Q: An arginine stands out on the target, where a strand gives way to a loop: large, positively charged and touched by several binder residues at once. The target is nucleoside 2-deoxyribosyltransferase, a bacterial enzyme that transfers deoxyribose between nucleobases, and the binder is a small helical protein. These are the two starting chains.

Target sequence: MKIFLICPVRNIDVHWKEILEEYVKSLEATGNRVYWPSRDTDQNDSVGFRICTDNKKGILWADEIHIAWDGKSEGCLFDIGMAFMAGKKVKIIERLFPMATPHKSFPTMIRYWAEGNGGKDVYN

Starting binder, the first parent sequence: SNPYDGLSKAEKVELLQELYGAFNRQEARVIINGDLSEELKAQIIDTGNKIVAVSKDPRDAADVRSRIAEAIAEGKAWKAELAAQ

Predicted starting complex, target first:
């Protein structure tokens, strides 16, 4: 299937990158086409409009969206909002996503969304 | 020997995705529902041990240990906050 990867580009430690690389390699080895912005999009954009436009096109192209988020990247949250508006099926990369919270938060909302109707017994 | 040594890299990635998914849901039960039962604590420890056995990475072992302690502390703090309302 066609997969668009939402992931932070800046301020990523080596271990995080290693996990993400192995995840992408596994997806491609099992016959998926992965669009990975840090690899596949030209990041030379002082304003960021073209980067956001390319991400939008990639999200629309994808069958499924996979999300790696540090809980801080504004770019990731912007892309997640586009995927939400587009009604895309999403999957959290469980090793690379923030913990749920007792108060409402984007990590908790996105986890609930990604599980579809199945979050009731965990996220109430 | 480790029962997971026969898995390919792709199989380990998929198994870690499943194990971390279970671990994350168990943490959420502690944090959101305030479930501090010995049964759930045992489940989290068991899942964490499987993650360490599959990964064999000391960074994952350290992460798992830290997250269990943090989840319990946050669950206790959340319960105390609710009791104060």
């Amino acid at each position: 299937m066609k997969i668009f990867l939402i992931c932070p580009v800046r301020n990523i430690d080596v271990h995080w990158k290693e996990i993400l690389e192995e995840y992408v390699k596994s997806l491609e080895a099992t016959g998926n086409r992965v669009y990975w912005p840090s690899r596949d999009t030209d990041q030379n954009d002082s304003v960021g409009f073209r980067i956001c436009t390319d991400n939008k096109k990639g999200i629309l192209w994808a069958d499924e969206i996979h999300i790696a988020w540090d809980g801080k990247s504004e770019g990731c949250l912007f892309d997640i909002g586009m995927a939400f508006m587009a009604g895309k099926k999403v999957k959290i990369i469980e090793r690379l996503f923030p913990m749920a919270t007792p108060h409402k938060s984007f990590p908790t909302m996105i986890r609930y969304w990604a599980e579809g109707n199945g979050g009731k017994d965990v996220y109430n | 020997s480790n029962p997971y040594d026969g898995l390919s890299k792709a199989e380990k990635v998929e198994l870690l995705q499943e194990l971390y998914g279970a671990f994350n849901r168990q943490e959420a039960r502690v944090i959101i529902n305030g479930d501090l039962s010995e049964e759930l604590k045992a489940q989290i420890i068991d899942t964490g041990n499987k993650i360490v056995a599959v990964s064999k990475d000391p960074r994952d072992a350290a992460d798992v240990r830290s997250r269990i302690a943090e989840a319990i502390a946050e669950g206790k703090a959340w319960k105390a906050e609710l009791a104060a309302q």

What surrounds that arginine?

A: It is the target's R95. The binder's L16 and Y20, both on helix 1, rest against it, while D60 on helix 3 forms a salt bridge with it. Helix 1 also runs along the target's E94, E115 and Y123, and its I31 reaches the loop at M99, T101 and P102. On helix 3, R59 pairs with the target's E18 and W78 lies on P102 and H103. All these structures, and all the binding effects that follow, are computed; they may be plausible, but nobody has measured them.

Q: The first trial makes two replacements in the binder, R25->G and D57->Q. R25, on helix 1, lies against the target's E115 and forms a salt bridge with it. D57, in the loop before helix 3, only grazes H15. What happens?

A: A large predicted loss, so the parent sequence stays. The model finds no placement it trusts, which leaves no new contacts to read. Glycine has no side chain to answer the charge of E115, and that may contribute, though D57->Q changes at the same time.

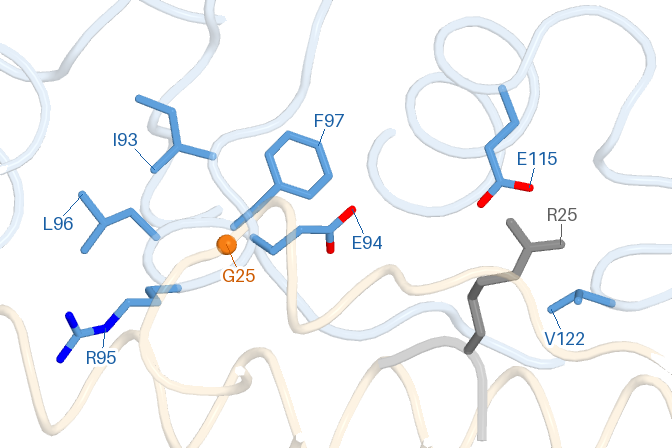
Close-up of R25->G laid onto the parent's pose, with the old side chain gray, the new one orange and target residues blue, including E115, V122 and R95. Each close-up shows one of several predicted models, with close polar atoms joined by dashes; only those that persist from model to model count as bonds in the text.

Q: Next come A28->F and R29->I, neighbors on the binder's helix 1. A28 touches the target's Y123, and R29 touches V122. Does the pair help?

A: The prediction is again a large loss, and the parent sequence is kept. The variant has no reliable pose. Phenylalanine is far bulkier than alanine and may crowd the surface near Y123, but the trial cannot separate it from R29->I.

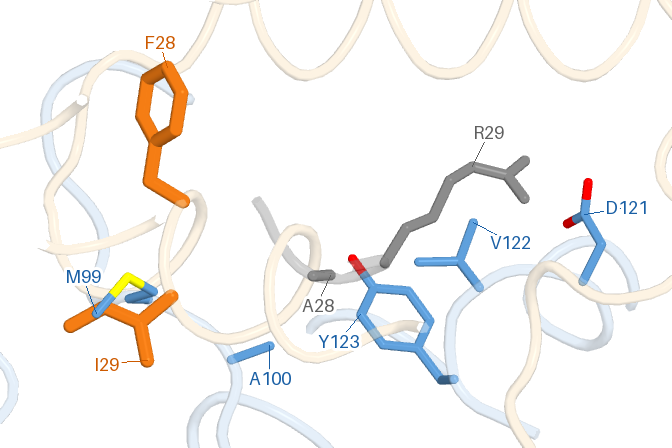
Close-up of A28->F and R29->I laid onto the parent's pose, with target residues M99, A100, D121, V122 and Y123.

Q: The third trial returns to R25, still paired with the target's E115, and makes it tyrosine. It also makes D60->E on helix 3, where D60 hydrogen-bonds to H15 and forms a salt bridge with R95. How does this fare?

A: Badly: a large predicted loss, with the parent sequence unchanged and the new side chains not placed with confidence. Tyrosine is big but uncharged, so it cannot replace the salt bridge to E115. That is a possible reason, not an isolated one, since D60 changes too.

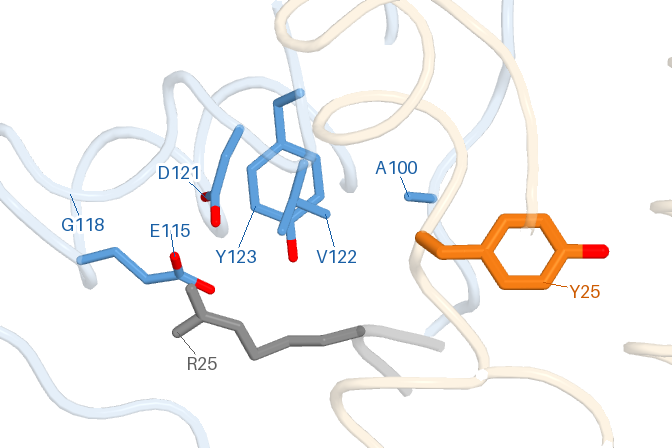
Close-up of R25->Y laid onto the parent's pose, with target residues including E115, V122 and Y123.

Q: Now three replacements on helix 3: R59->E, D60->F and E74->A. R59 hydrogen-bonds to the target's H15, lies against it and forms a salt bridge with E18. D60 bonds to H15 and pairs with R95. E74 has no lasting contact. What is predicted?

A: A large loss, and the parent sequence carries on. No trustworthy arrangement emerges. Phenylalanine lacks the negative charge that D60 offers R95, which may be part of the cause, but the three changes cannot be told apart.

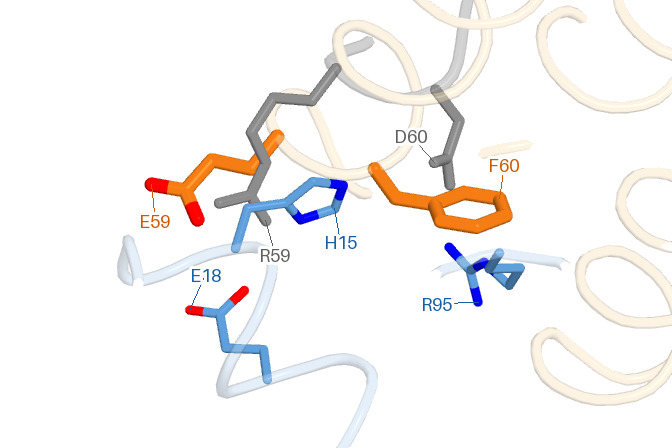
Close-up of R59->E and D60->F laid onto the parent's pose, with target residues H15, E18 and R95.

Q: The fifth trial makes K9->D and A10->V near the start of helix 1, and E70->K on helix 3. K9 is only marginally near the target's E22, A10 only marginally near S26, and E70 touches nothing steadily. Does anything change?

A: Yes, there is a predicted gain, and this variant becomes the parent sequence. V10 now sits against the target's S26 and T30, and K70 lies on M99, while D9 makes no steady contact. Valine's larger side chain probably covers more surface than alanine's, but the gain belongs to the three replacements together.

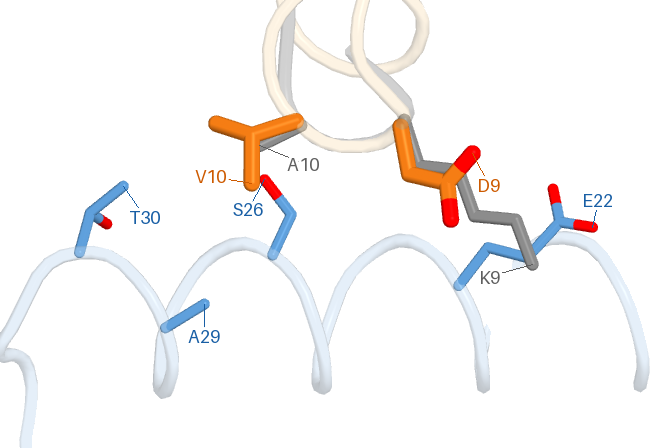
Close-up of K9->D and A10->V, with target residues E22, S26, A29 and T30.

Q: From this new parent, G21->K and E27->D are made on helix 1. G21 comes just within reach of the target's E94, and E27 lies against M99. What follows?

A: A large predicted loss; the parent sequence stays. The pose cannot be relied on, so the fate of either contact is unknown. Lysine puts a long side chain where glycine has none, and crowding is one possible reason, with E27->D equally open to blame.

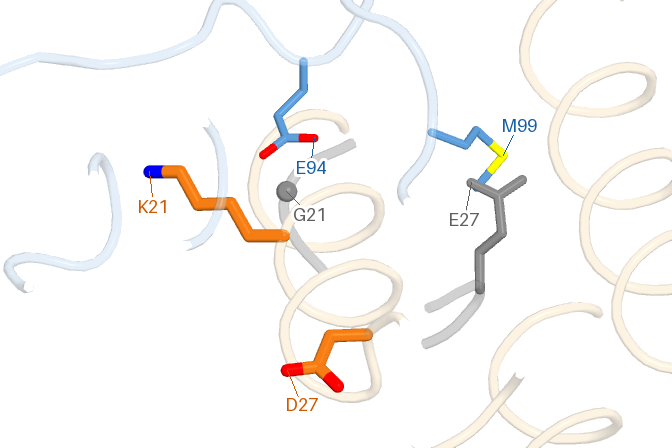
Close-up of G21->K and E27->D, with target residues E94 and M99.

Q: Another helix 1 pair is E14->Y and I32->V. E14 is at the edge of contact with the target's T30, while I32 rests on Y123. Is the smaller I32 side chain tolerated?

A: The pair brings a large predicted loss, so it is not carried forward. No dependable pose is available for either residue. Valine is only slightly smaller than isoleucine, and the old contacts do not explain so large a drop.

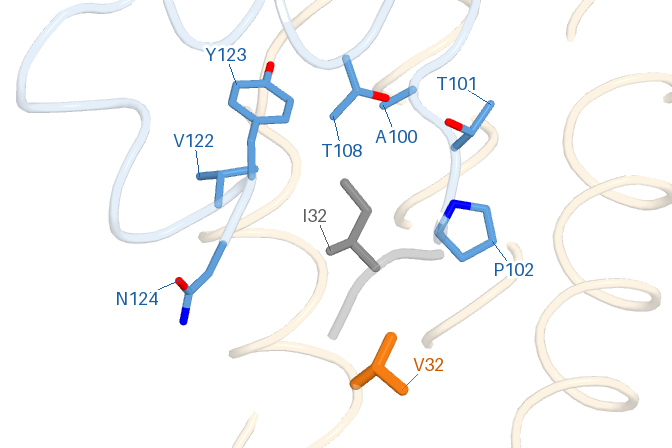
Close-up of I32->V laid onto the parent's pose, with target residues including T101, P102, V122 and Y123.

Q: The next trial makes Q26->L and E27->L, side by side on helix 1. Q26 has no steady contact, and E27 lies against the target's M99. What does the model say?

A: It predicts a gain, and the double replacement enters the parent sequence. L27 keeps the contact with M99, and L26 still touches nothing steadily. Elsewhere, the binder's I31 now also covers A100, and R67 reaches M99 and hydrogen-bonds to the backbone of R95. An uncharged leucine probably suits M99 better than glutamate does, though L26 may matter too.

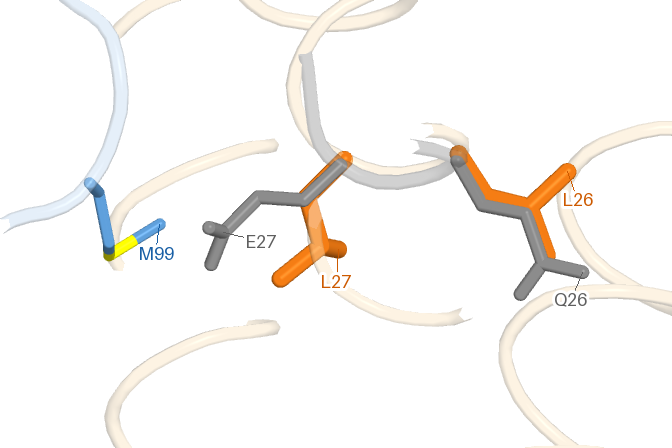
Close-up of Q26->L and E27->L, with target residue M99.

Q: Starting from that parent, the trial combines L16->H, L27->I and D60->K. L16 rests on the target's R95, L27 on M99, and D60 bonds to H15 and pairs with R95. Where does this lead?

A: To a predicted loss, so the parent sequence stands. H16 still rests on R95, but I27 has only a marginal contact with M99, I31 loses its own contact there, and K60 merely skirts R95. Lysine brings a positive charge towards another positive charge, a likely handicap within this mixed set.

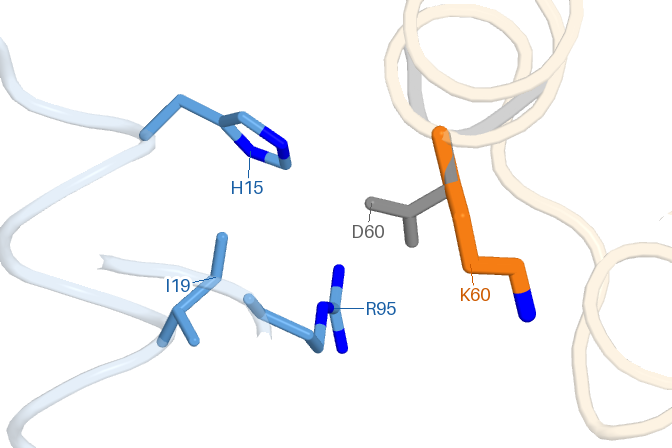
Close-up of D60->K, with target residues H15, I19 and R95.

Q: Then G21->A, R59->E and W78->R. G21 is marginally near the target's E94, R59 bonds to H15 and pairs with E18, and W78 lies on H103. Better or worse?

A: Neither: binding is predicted to be about the same, and the parent sequence is retained. A21 now rests on E94, E59 touches H15 without the salt bridge to E18, and R78 has only slight contact with P102 and H103. Q17 gains K91, L27 loses M99, D60 loses its bond to H15, and R67 shifts its backbone bond from R95 to F97. These gains and losses may offset one another.

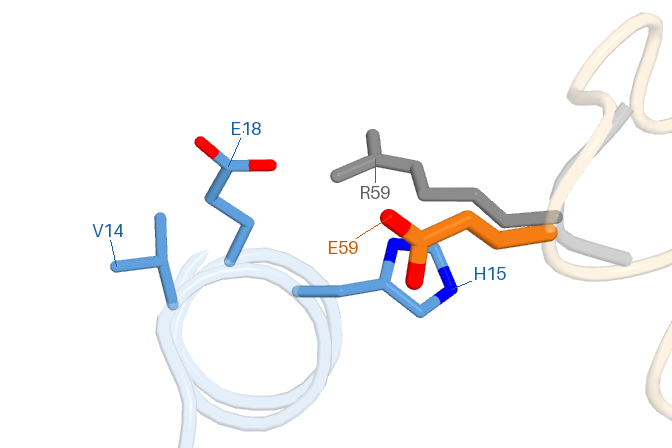
Close-up of R59->E, with target residues V14, H15 and E18.

Q: What of N24->H on helix 1 with K41->L on helix 2? N24 hydrogen-bonds to the target's E94, both side chain and backbone, and lies against R111. K41 makes no steady contact.

A: No real change is predicted, and the parent sequence remains. H24 bonds to E94 and R111 and rests on both, while L41 touches nothing steadily. R67 again bonds to the backbone of F97 instead of R95, and L27 loses M99. Histidine is also polar, which probably lets it stand in for asparagine here.

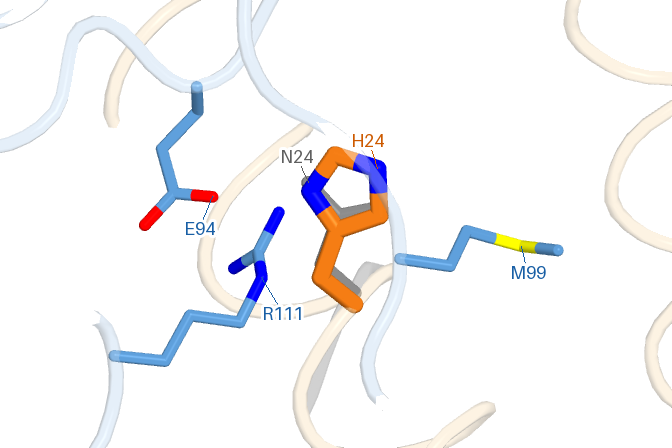
Close-up of N24->H, with target residues E94, M99 and R111.

Q: The same N24->H comes back, this time with E74->I on helix 3. N24 has the contacts just described, and E74 now rests on the target's P102. Does the new partner matter?

A: Apparently not; the prediction is level with the parent sequence, which is kept. H24 repeats its contacts with E94 and R111, and I74 still covers P102. The same shifts appear at R67 and L27. An oily isoleucine is a natural neighbor for proline, which may be why the contact survives.

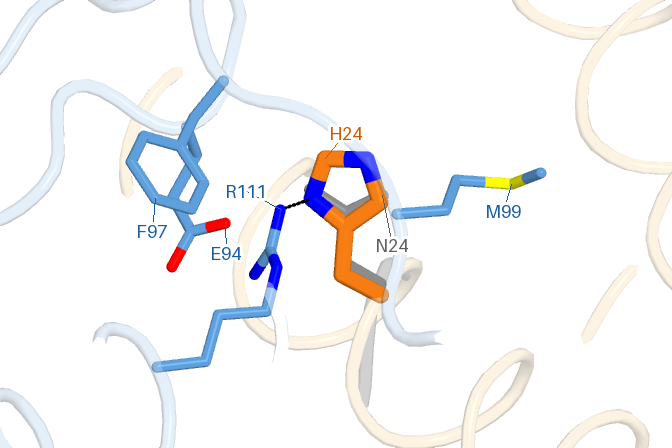
Close-up of N24->H, with target residues E94, F97, M99 and R111.

Q: Next, V13->E, R59->Q and K70->E. V13 rests on the target's E22, Y23 and S26, R59 bonds to H15 and pairs with E18, and K70 lies on M99. Can a new charge on helix 1 pay its way?

A: Not in this company: a loss is predicted, and the parent sequence stays. E13 gains a salt bridge with R95 and still touches E22 and S26, but not Y23. Q59 keeps H15 without the salt bridge to E18, and E70 still lies on M99. V10 loses S26, L27 loses M99 and D60 loses its bond to H15. Placing glutamate against E22 sets like charges together, which may offset the new bridge.

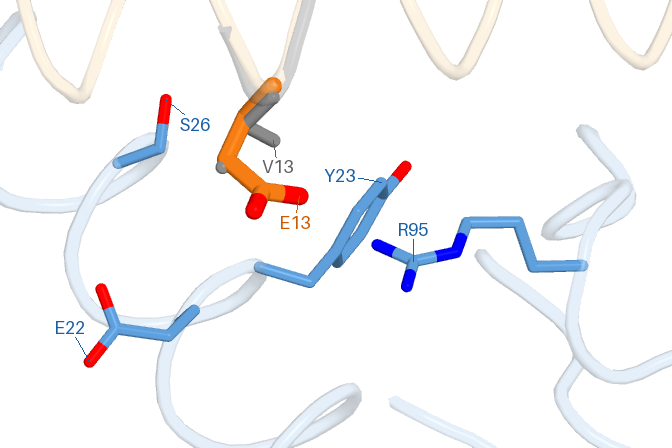
Close-up of V13->E, with target residues E22, Y23, S26 and R95.

Q: Helix 3 then takes R59->L, R67->N and E74->P. R59 has its usual contacts with the target's H15 and E18. R67 bonds to the backbone of R95 and touches M99, with the like charge of R111 close by. E74 rests on P102. What results?

A: A predicted loss, leaving the parent sequence in place. L59 keeps only its contact with H15, N67 only that with M99, and P74 touches nothing steadily. R25 lies on E115, D57 bonds to H15 and L82 reaches P102, but N24 loses its backbone bond to E94, L27 loses M99 and D60 loses H15. Proline fits poorly inside a helix, a plausible contributor among the three.

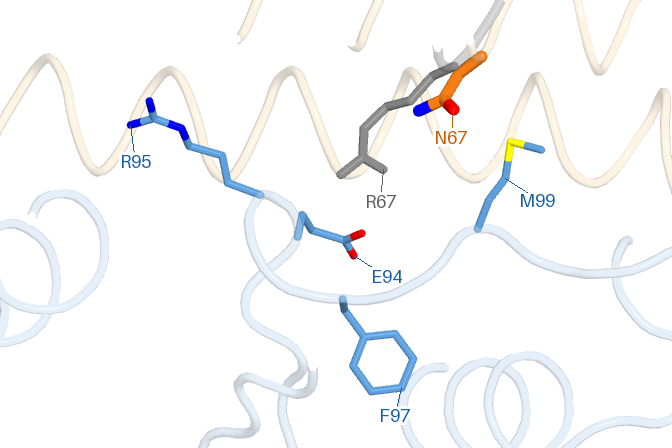
Close-up of R67->N, with target residues E94, R95, F97 and M99.

Q: The following trial makes Q17->E on helix 1, with K76->E and A77->K on helix 3. Q17 hydrogen-bonds to the backbone of the target's I92 and E94 and rests on E94. The other two have no steady contact. Is the added charge a problem?

A: The model sees little difference, so the parent sequence is kept. E17 bonds to the backbone of E94 and R95 and rests on Y23, I93 and E94, while E76 and K77 remain without steady contacts. L27 loses M99 and R67 loses its bond to R95. Glutamate can still hydrogen-bond to backbone, as glutamine does, which probably helps here.

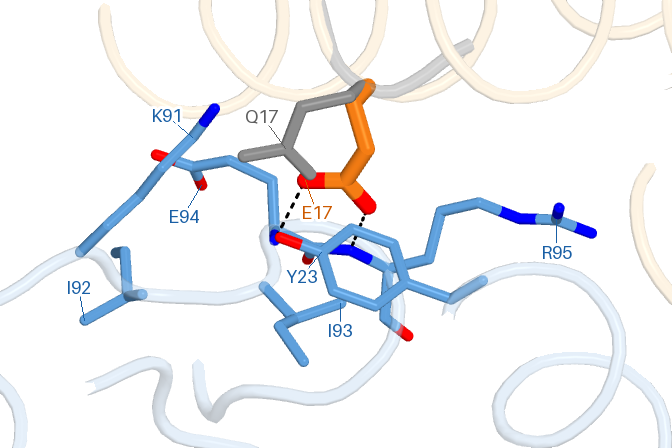
Close-up of Q17->E, with target residues including Y23, I92, E94 and R95.

Q: And Q17->T, I31->N and D60->H together? Q17 has those backbone bonds to the target's I92 and E94, I31 covers M99, A100, T101 and P102, and D60 bonds to H15 and pairs with R95.

A: This gives a large predicted loss, and the parent sequence is unchanged. T17 only brushes Y23 and E94, N31 swaps its broad contact for a hydrogen bond to the backbone of A100, and H60 rests on H15 and I19 without the salt bridge to R95. I32 gains A100 and T101, while N24 loses R111 and R67 its bond to R95. Polar asparagine is probably a poor match for the oily patch I31 covers, though the trial doesn't isolate it.

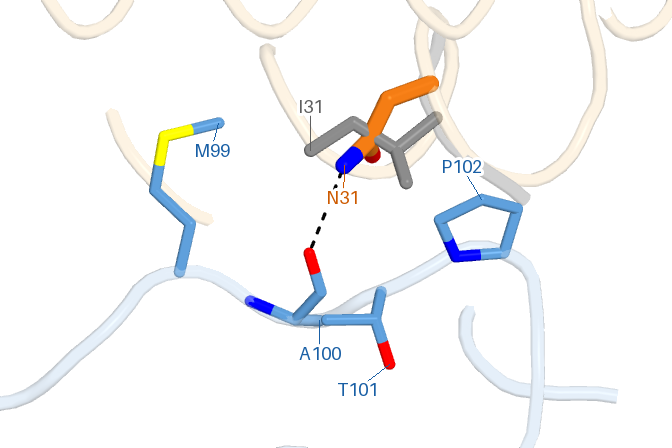
Close-up of I31->N, with target residues M99, A100, T101 and P102.

Q: Which sequence is the best overall, then?

A: The parent sequence set by Q26->L and E27->L, which also carries K9->D, A10->V and E70->K. Its predicted gain over the starting binder is large, and its modelled interface is confident.

Best binder sequence: SNPYDGLSDVEKVELLQELYGAFNRLLARVIINGDLSEELKAQIIDTGNKIVAVSKDPRDAADVRSRIAKAIAEGKAWKAELAAQ

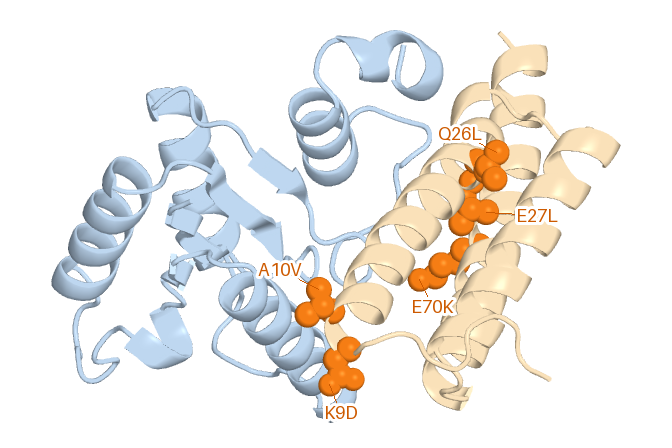
The whole complex, with the target pale blue, the binder pale orange and the side chains that differ from the start shown as orange spheres.

Q: What does this target want from a binder?

A: The predictions favor an oily face on helix 1. I31 covers M99 to P102, I32 meets Y123, L27 meets M99, and V10 and V13 sit by S26. Medium-sized, uncharged side chains suit these places, and each trial that alters I31, I32 or V13 is predicted to lose, always with other edits present. The contact between L27 and M99 is not decisive alone, since several variants lose it and hold level.

Charge matters around that face. A positive residue at 25 answers E115, and a negative one at 60 answers R95. Every replacement tried at either position comes with a predicted loss, even D60->E, which keeps the charge, but never in isolation. At 17 and 24, the predictions favor polar side chains that can bond around E94: Q17->E and N24->H both hold level.

Other positions look more forgiving. R59->E and W78->R are tolerated together in one trial, though other changes at 59 accompany losses. At 74, isoleucine holds level, while the set containing proline loses. At 21, alanine is accepted, while the pair containing lysine fails. The predictions therefore advise against bulk at 21 and 28, a positive charge facing R95, polar groups in the oily patch and proline within helix 3. Since most of these edits came in groups, each is a lead to test singly, not a settled rule.